The target was a HybE-family [NiFe] hydrogenase assembly chaperone from Marinobacterium.

Target sequence: MTEQDSAAEILQVYREATARMAGLPMYNPALEPAMFGWQQLDGAQVGILILPWCLNLVWRPDESGLMPPKGESCVLSLASGEYEGIVAYNESVGHYGSASLLSDTRGLQSQADAQSLAAEIAALIFTAPQPSTDKDSAAPDAAAQAENPRRRELFRRMLGASQGK

Starting nanobody binder (both chains numbered sequentially): QVQLQESGGGLVQAGGSLRLSCAASGSVSNIISMGWYRQAPGKQRELVAVIVNTDPIYADSVKGRFTISRDNAKNTVYLQMDSLRPEDTAVYYCNATLESDAFNVYWGQGTQVTVSS

Here is the predicted structure of the unmutated complex.
């Protein structure tokens, strides 16, 4: 099974979910299900799932039988840090992980906007954090301000959304 | 897998109040939204209110009169209905959406609300 086939299986699950979610108030009709940045990492294939009602980090472990039961917590380790999600299950896909990146898509006006946001998120989560570092001699507080401010702000939004309650 | 049980419906005079409750049981972890819909005889089911995570969304017809809230520890959603009107008469259905089940939506059996003029 190729990487594209693996992503297509997951994506089809959520295309089918569209019929159930259409007409609910969180549904953004300007969007459609799509997978962004699907790739093989150590131990799992990972990507950003764009849905009319959310953006989620999804991953399919190479050994899905080692995943916790559906509904339990799981963690994906990326270059940027660890992401806590839940275990999902579908008979066609098996067990896979899902973590929230954005829980309200109603501010996105088009699929292109969603794809652009997914690209920004991918740049943050699939690369190691870099010091935002400064070029000036006055050292900003290294602990709090080593990061790029725009990247830090986007990362806070993602963390708030994934912890959204 | 998830069962929803509504309660709190009944007969009330216009201007009165009712509070609906809906308790979810079964495999209830990872419910990302719970909400209320209503259906009057001969009409399509329509949104009343839903909470997505912590954010409530209301139909325009009930804003300012109805308040939705959720108790996550009890997996229960509430609908406080004030200033009731005869037009609010309907069967009220609870629903819940499970993320871990590919966003399957589960529905309750409904509870009747009747507002007399």
């Amino acid at each position: 099974m190729t990487e594209q086939d693996s992503a297509a299986e997951i994506l089809q699950v959520y295309r089918e979910a569209t019929a159930r979610m259409a007409g609910l108030p969180m549904y953004n009709p300007a969007l459609e299900p799509a997978m962004f940045g699907w790739q093989q990492l150590d131990g799992a294939q990972v990507g950003i799932l764009i849905l009319p009602w959310c953006l989620n980090l999804v991953w399919r472990p190479d050994e899905s039988g080692l995943m916790p039961p559906k509904g339990e917590s799981c963690v994906l380790s990326l270059a940027s840090g660890e992401y806590e999600g839940i275990v999902a299950y579908n008979e066609s896909v098996g067990h896979y992980g899902s973590a929230s990146l954005l829980s309200d898509t109603r501010g996105l006006q088009s699929q292109a906007d969603a794809q652009s946001l997914a690209a920004e998120i991918a740049a943050l989560i699939f690369t190691a954090p870099q010091p935002s570092t400064d070029k000036d001699s006055a050292a900003p507080d290294a602990a709090a301000q080593a990061e790029n401010p725009r990247r830090r702000e986007l990362f806070r939004r993602m963390l708030g959304a994934s912890q959204g309650k | 897998q998830v069962q929803l049980q509504e309660s709190g419906g009944g007969l009330v005079q216009a201007g009165g109040s009712l509070r609906l409750s809906c308790a979810a049981s079964g495999s209830v972890s990872n419910i990302i939204s719970m909400g209320w819909y209503r259906q009057a005889p001969g009409k399509q089911r329509e949104l009343v209110a839903v909470i997505v995570n912590t954010d409530p969304i209301y139909a325009d017809s009930v804003k300012g009169r109805f308040t939705i809230s959720r108790d996550n520890a009890k997996n229960t959603v509430y609908l406080q209905m004030d200033s009731l009107r005869p037009e609010d008469t309907a069967v009220y259905y609870c629903n819940a959406t499970l993320e871990s089940d590919a966003f399957n939506v589960y529905w309750g059996q409904g509870t009747q609300v009747t507002v007399s003029s």

All structures and binding effects described here were predicted by computation, and none was measured experimentally.

## Mutant 1: Glu99Pro

Of the starting design, which served as the first template, and its Glu99Pro mutant, the template was predicted to be the better binder by far. In CDR3, Glu99 had hydrogen-bonded to target Asn56 and packed against target Ile86. The mutant could not be placed reliably on the target. Proline lacks a polar side chain and restricts the backbone, and either property may have contributed.

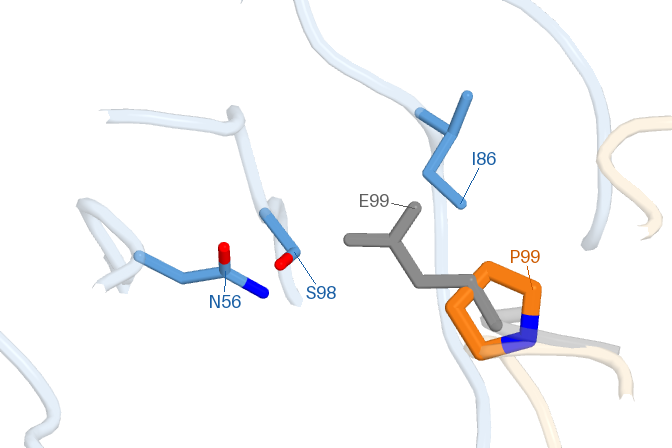
Glu99Pro overlaid on the template's pose near target Asn56, Ile86 and Ser98, with the old side chain gray, the new one orange and target residues blue. Throughout, dashed lines are the polar contacts of just the one model drawn; the discussion ignores those that don't recur across predictions.

## Mutant 2: Val52Ile + Thr97Val

Val52Ile + Thr97Val strengthened predicted binding, and the double mutant became the template. In CDR2, Val52 had rested on target Met26, whereas the longer isoleucine also reached Pro25. In CDR3, valine kept threonine's contact with target Met21 while replacing a hydroxyl with a methyl group. Elsewhere, binder Val105 gained packing on target Arg20, and binder Ile57 lost contact with Pro25. Both mutations plausibly suited this nonpolar surface, but their contributions were not separated.

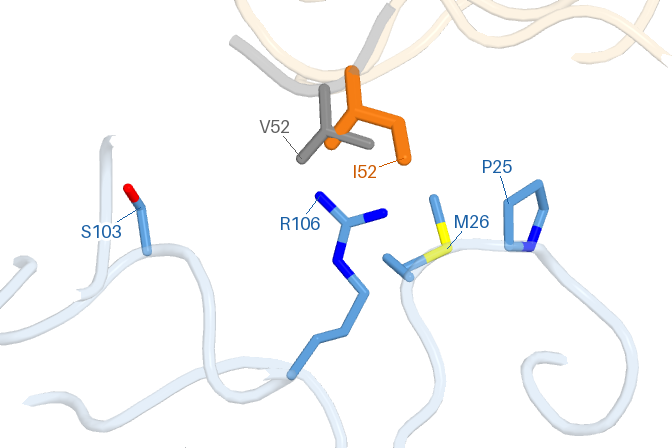
Val52Ile with target Pro25, Met26, Ser103 and Arg106.

## Mutant 3: Asn53Gly

Under Asn53Gly, predicted binding was essentially unaffected, and the template was kept. This CDR2 asparagine had only grazed target Ser103, and glycine made no persistent contact. The side chain apparently contributed little in this template.

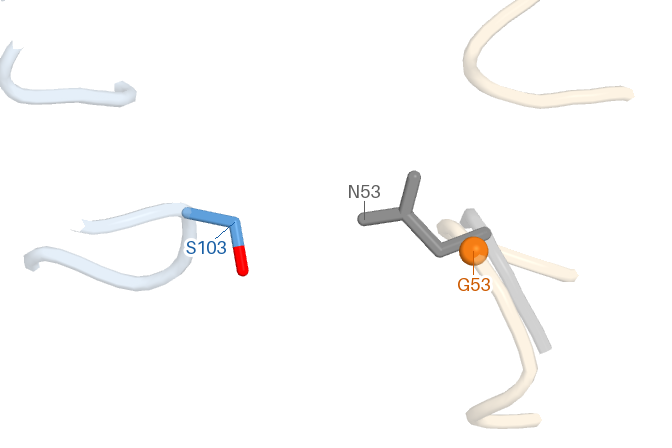
Asn53Gly with target Ser103.

## Mutant 4: Asp55Ile

With Asp55Ile, the binder was expected to bind less avidly, so the mutation was dropped. Neither aspartate nor isoleucine at this CDR2 position touched the target consistently, leaving the loss unexplained by contacts. An effect on the loop's own shape was possible, since aspartate generally fits turns better than isoleucine does.

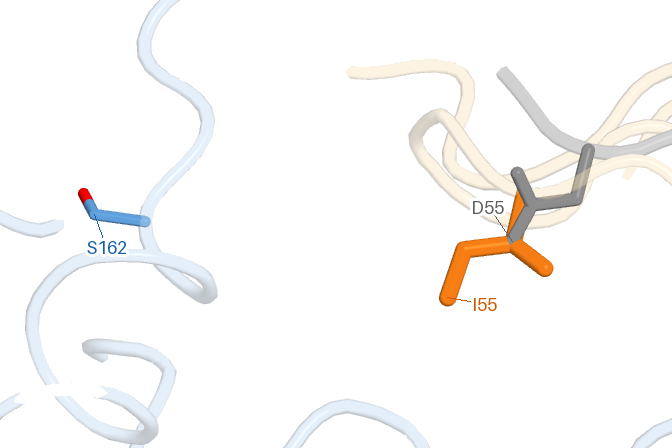
Asp55Ile with target Ser162.

## Mutant 5: Asp101Glu + Asn104Asp

With Asp101Glu + Asn104Asp, the modelled binder held the target about as firmly as before, and neither CDR3 mutation was retained. Glu101 preserved the aspartate's salt bridge to target Lys70. Asp104 formed a salt bridge to target Arg20, replacing the asparagine's hydrogen bond and packing. Binder Asn30 and Glu99 both lost contact with target Ile86. The added charge pair may have been offset by the lost packing or by the cost of shedding water.

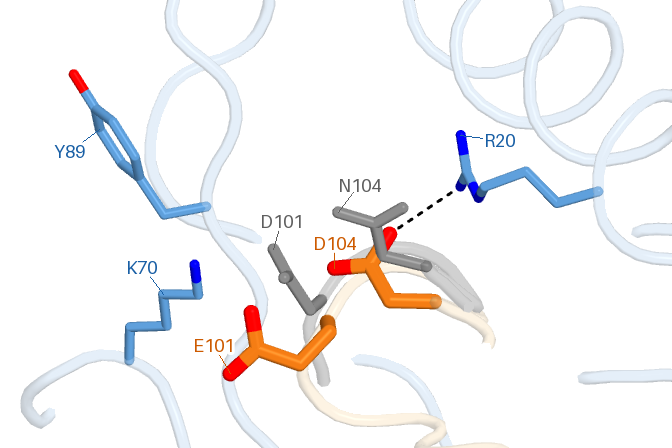
Asp101Glu + Asn104Asp with target Arg20, Lys70 and Tyr89.

## Mutant 6: Ser100Thr

Between the template and the Ser100Thr mutant, the better predicted binder was the mutant, which became the new template. Both residues at this CDR3 position lightly brushed target Lys70, Gly71 and the strand from Ile86 to Tyr89. Binder Tyr37 lost packing on target Leu24, as did binder Glu99 on target Ile86, so the contacts did not account for the gain. Threonine's branched side chain may have favored an extended backbone beside the target strand.

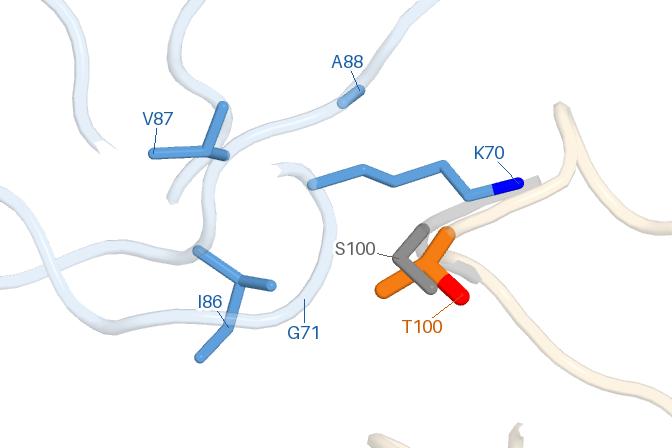
Ser100Thr with target Lys70, Gly71, Ile86, Val87 and Ala88.

## Mutant 7: Phe103Tyr

The computed effect of Phe103Tyr was to weaken binding, and phenylalanine was kept. This CDR3 ring sat among target Tyr14, Met21, Leu51 and Trp53, with its backbone hydrogen-bonded to target Arg20. Tyrosine preserved all of these contacts and added a hydrogen bond to target Asn56. That bond may not have repaid the cost of fitting a hydroxyl into a largely hydrophobic pocket.

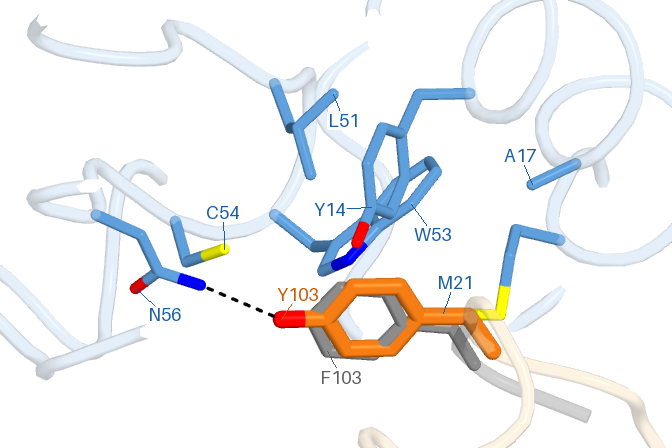
Phe103Tyr with target Tyr14, Ala17, Met21, Leu51, Trp53, Cys54 and Asn56.

## Mutant 8: Glu99Pro

Under Glu99Pro, now made in the updated template, predicted binding was worse, and the mutation was rejected. Glu99 had hydrogen-bonded to target Asn56 and Ser98. Proline instead packed on target Cys54 and bonded to Asn56 through its backbone, and the binder shifted on the target. New contacts linked binder Ile32, Tyr37 and Asp55 to target Ser103, Leu24 and Arg106, respectively. However, binder Phe103 lost its packing on Tyr14 and Met21 and its backbone bond to Arg20. Both proline mutants thus suggested that Glu99 helped keep CDR3 seated.

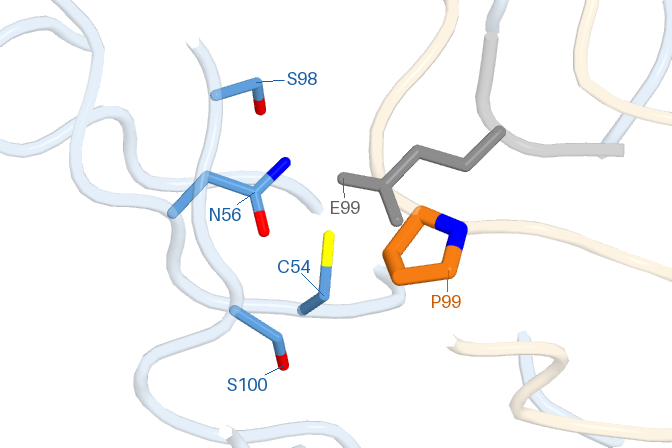
Glu99Pro with target Cys54, Asn56, Ser98 and Ser100.

## Mutant 9: Val97Met

With Val97Met, the binder was expected to bind much less avidly, and valine stayed. Val97 had packed against target Met21, whereas the mutant yielded no dependable binding orientation. Methionine is also nonpolar, but is longer and unbranched, and may have crowded a site that had accommodated threonine and valine.

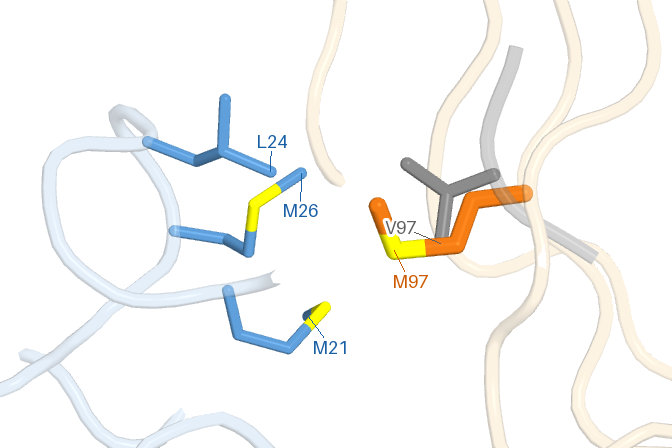
Val97Met with target Met21, Leu24 and Met26.

## Mutant 10: Val97Pro

With Val97Pro, the modelled binder held the target less firmly, and the template was unchanged. Proline still touched target Met21, but binder Val105 lost its packing on target Leu24. Compactness alone therefore seemed insufficient. Proline lacks a backbone amide hydrogen and may have distorted the base of CDR3, where threonine and valine would both suit a strand.

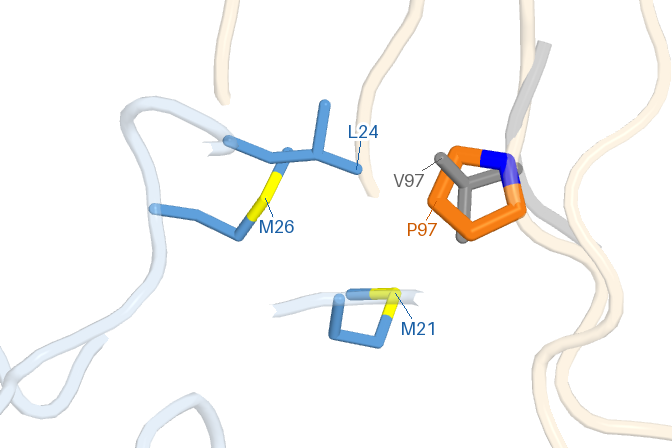
Val97Pro with target Met21, Leu24 and Met26.

## Mutant 11: Ile32Tyr

Of the template and the Ile32Tyr mutant, the mutant was predicted to bind better, and it was carried forward. In CDR1, Ile32 had made no lasting target contact. Tyrosine packed against target Met21, Met26 and Trp53 and hydrogen-bonded to the backbone of Trp53 and Ser103. Binder Ile57 also gained packing on target Pro25 and Arg106, while binder Val105 lost contact with Leu24. The gain probably arose because tyrosine could both cover a hydrophobic patch and reach the polar backbone groups beside it.

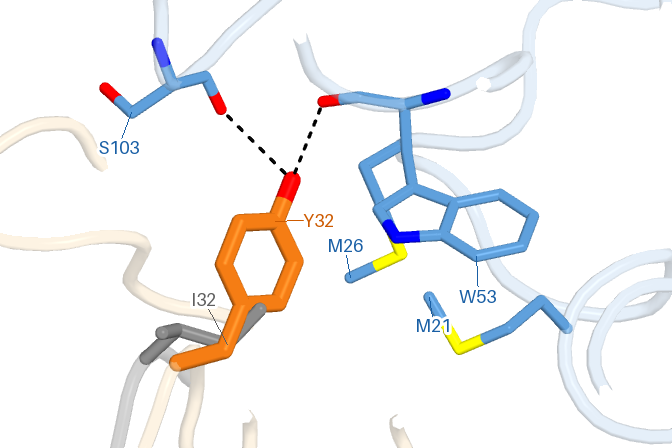
Ile32Tyr with target Met21, Met26, Trp53 and Ser103.

## Mutant 12: Asp101Asn

Asp101Asn left predicted binding about as it was and was not adopted. The CDR3 salt bridge to target Lys70 became a hydrogen bond from the neutral amide. The negative charge appeared dispensable, perhaps because water competes effectively for a surface lysine.

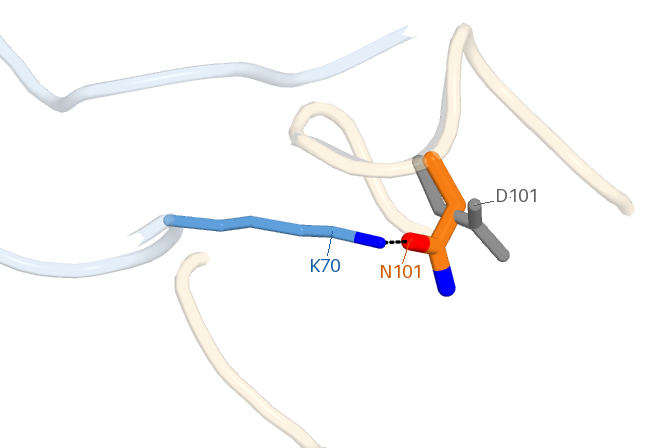
Asp101Asn with target Lys70.

## Mutant 13: Tyr32Asp

Under Tyr32Asp, computed binding was far worse, and tyrosine was retained. Aspartate kept neither the ring's packing on target Met21, Met26 and Trp53 nor its hydrogen bonds to the target backbone. Binder Ser29 also lost contact with target Gly71, and binder Asn53 lost a hydrogen bond to target Ser103. The short carboxylate probably left the patch uncovered while placing a charge near nonpolar residues.

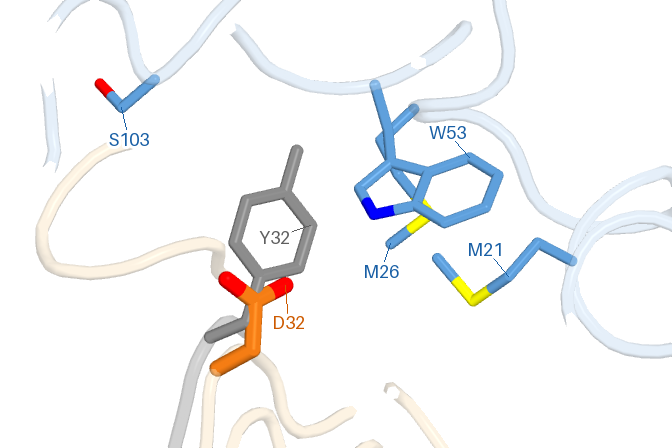
Tyr32Asp with target Met21, Met26, Trp53 and Ser103.

## Mutant 14: Ala102Ser

With Ala102Ser, the binder was expected to bind much as before, and alanine was kept. Both residues at this CDR3 position hydrogen-bonded to target Arg20 through the binder's backbone. That interaction did not involve the side chain, which likely explained why an added hydroxyl made little difference.

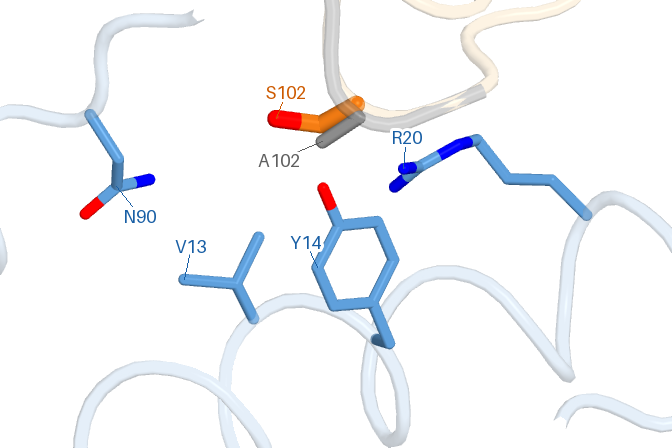
Ala102Ser with target Val13, Tyr14, Arg20 and Asn90.

## Mutant 15: Asn104Ser

With Asn104Ser, the modelled binder held the target about equally firmly, so the template stood. The CDR3 asparagine had both packed against and hydrogen-bonded to target Arg20, which the shorter serine only skimmed. Binder Ile57 gained contact with target Met26. Together with the earlier double mutant containing Asp104, this suggested that no particular side-chain interaction with Arg20 was required here.

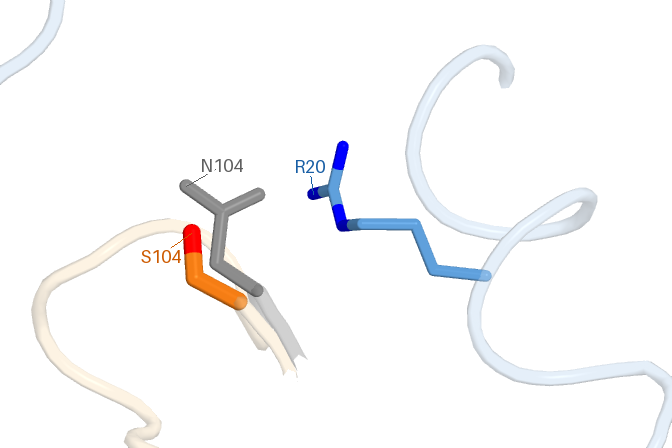
Asn104Ser with target Arg20.

## Mutant 16: Phe103Leu

Between the template and the Phe103Leu mutant, the template was much the stronger predicted binder and was retained. Leucine kept the backbone bond to target Arg20 and the packing on Tyr14, Met21 and Trp53. It also touched Ala17, but no longer reached Leu51 or Cys54. Binder Tyr32 and Asn53 lost their hydrogen bonds to target Ser103, and binder Glu99 lost its bond to Asn56. Considered alongside Phe103Tyr, this implied that the pocket was best filled by a fully nonpolar ring, whose fit also supported neighboring contacts.

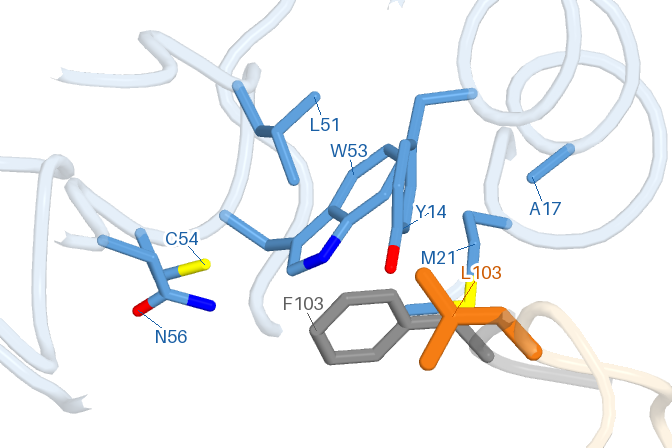
Phe103Leu with target Tyr14, Ala17, Met21, Leu51, Trp53, Cys54 and Asn56.

## Mutant 17: Asp101Tyr

Asp101Tyr had no clear effect on predicted binding and was set aside. Tyrosine packed against target Lys70 in place of the salt bridge, and binder Thr100 lost contact with target Ile86. Lysine offers both a charged tip and a hydrocarbon stem, which may explain why acidic, amide and aromatic partners all fared similarly.

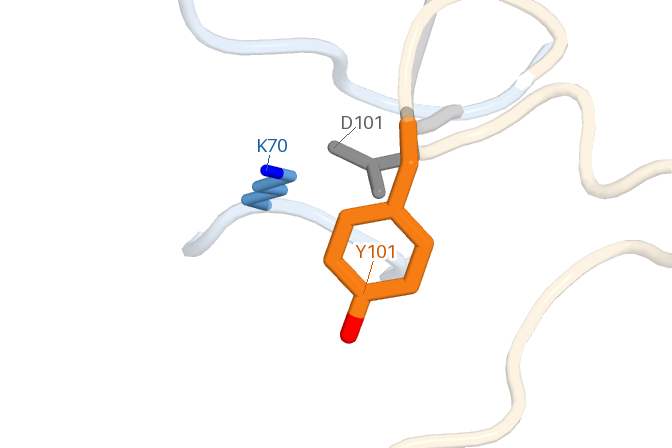
Asp101Tyr with target Lys70.

## Mutant 18: Tyr32Arg

Under Tyr32Arg, predicted binding was much worse, and the mutation was discarded. Arginine reproduced the hydrogen bonds to the backbone of target Trp53 and Ser103, but not the packing on Met21, Met26 and Trp53. Binder Asn53 lost its bond to Ser103, while binder Val105 regained contact with target Leu24. The hydrogen bonds alone thus seemed inadequate. The large losses with both aspartate and arginine pointed to the value of the ring and a likely penalty for either charge.

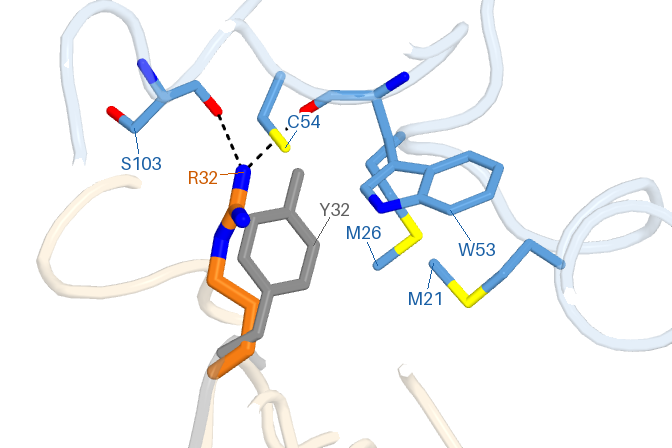
Tyr32Arg with target Met21, Met26, Trp53, Cys54 and Ser103.

## Final design

The best design overall was mutant 11, which carried Ile32Tyr + Val52Ile + Thr97Val + Ser100Thr. It was predicted to bind far better than the starting nanobody, through a confidently modelled interface.

Final sequence: QVQLQESGGGLVQAGGSLRLSCAASGSVSNIYSMGWYRQAPGKQRELVAVIINTDPIYADSVKGRFTISRDNAKNTVYLQMDSLRPEDTAVYYCNAVLETDAFNVYWGQGTQVTVSS

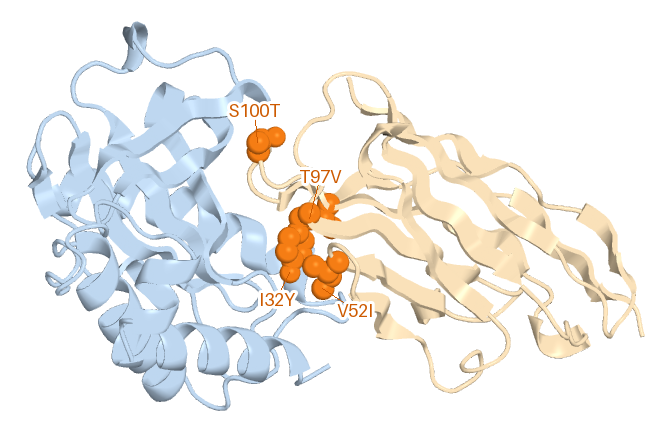
The final complex, with the target pale blue, the binder pale orange and side chains that differ from the start shown as orange spheres.

The predictions favored close nonpolar packing around target Met21 and Trp53, carried chiefly by two aromatic binder residues. Position 103 was best served by phenylalanine, in the pocket that also included target Tyr14, Leu51 and Cys54. Position 32 was best served by tyrosine, which extended the packing to target Met26 and bonded to the target backbone. Around these, the predictions favored a small branched residue at 97, isoleucine at 52 (introduced only together with Val97), glutamate at 99 facing target Asn56, and threonine at 100 beside target Ile86.

Binder positions 101, 102 and 104, facing target Lys70 and Arg20, tolerated the substitutions tried without predicted gain, as did position 53 when tested before Tyr32 was introduced. The predictions argued against charge at 32, leucine or tyrosine at 103, methionine at 97, proline at 97 or 99, and isoleucine at 55. Overall, they favored side chains that fitted the target's hydrophobic surface, and additional polar contacts did not by themselves improve predicted binding.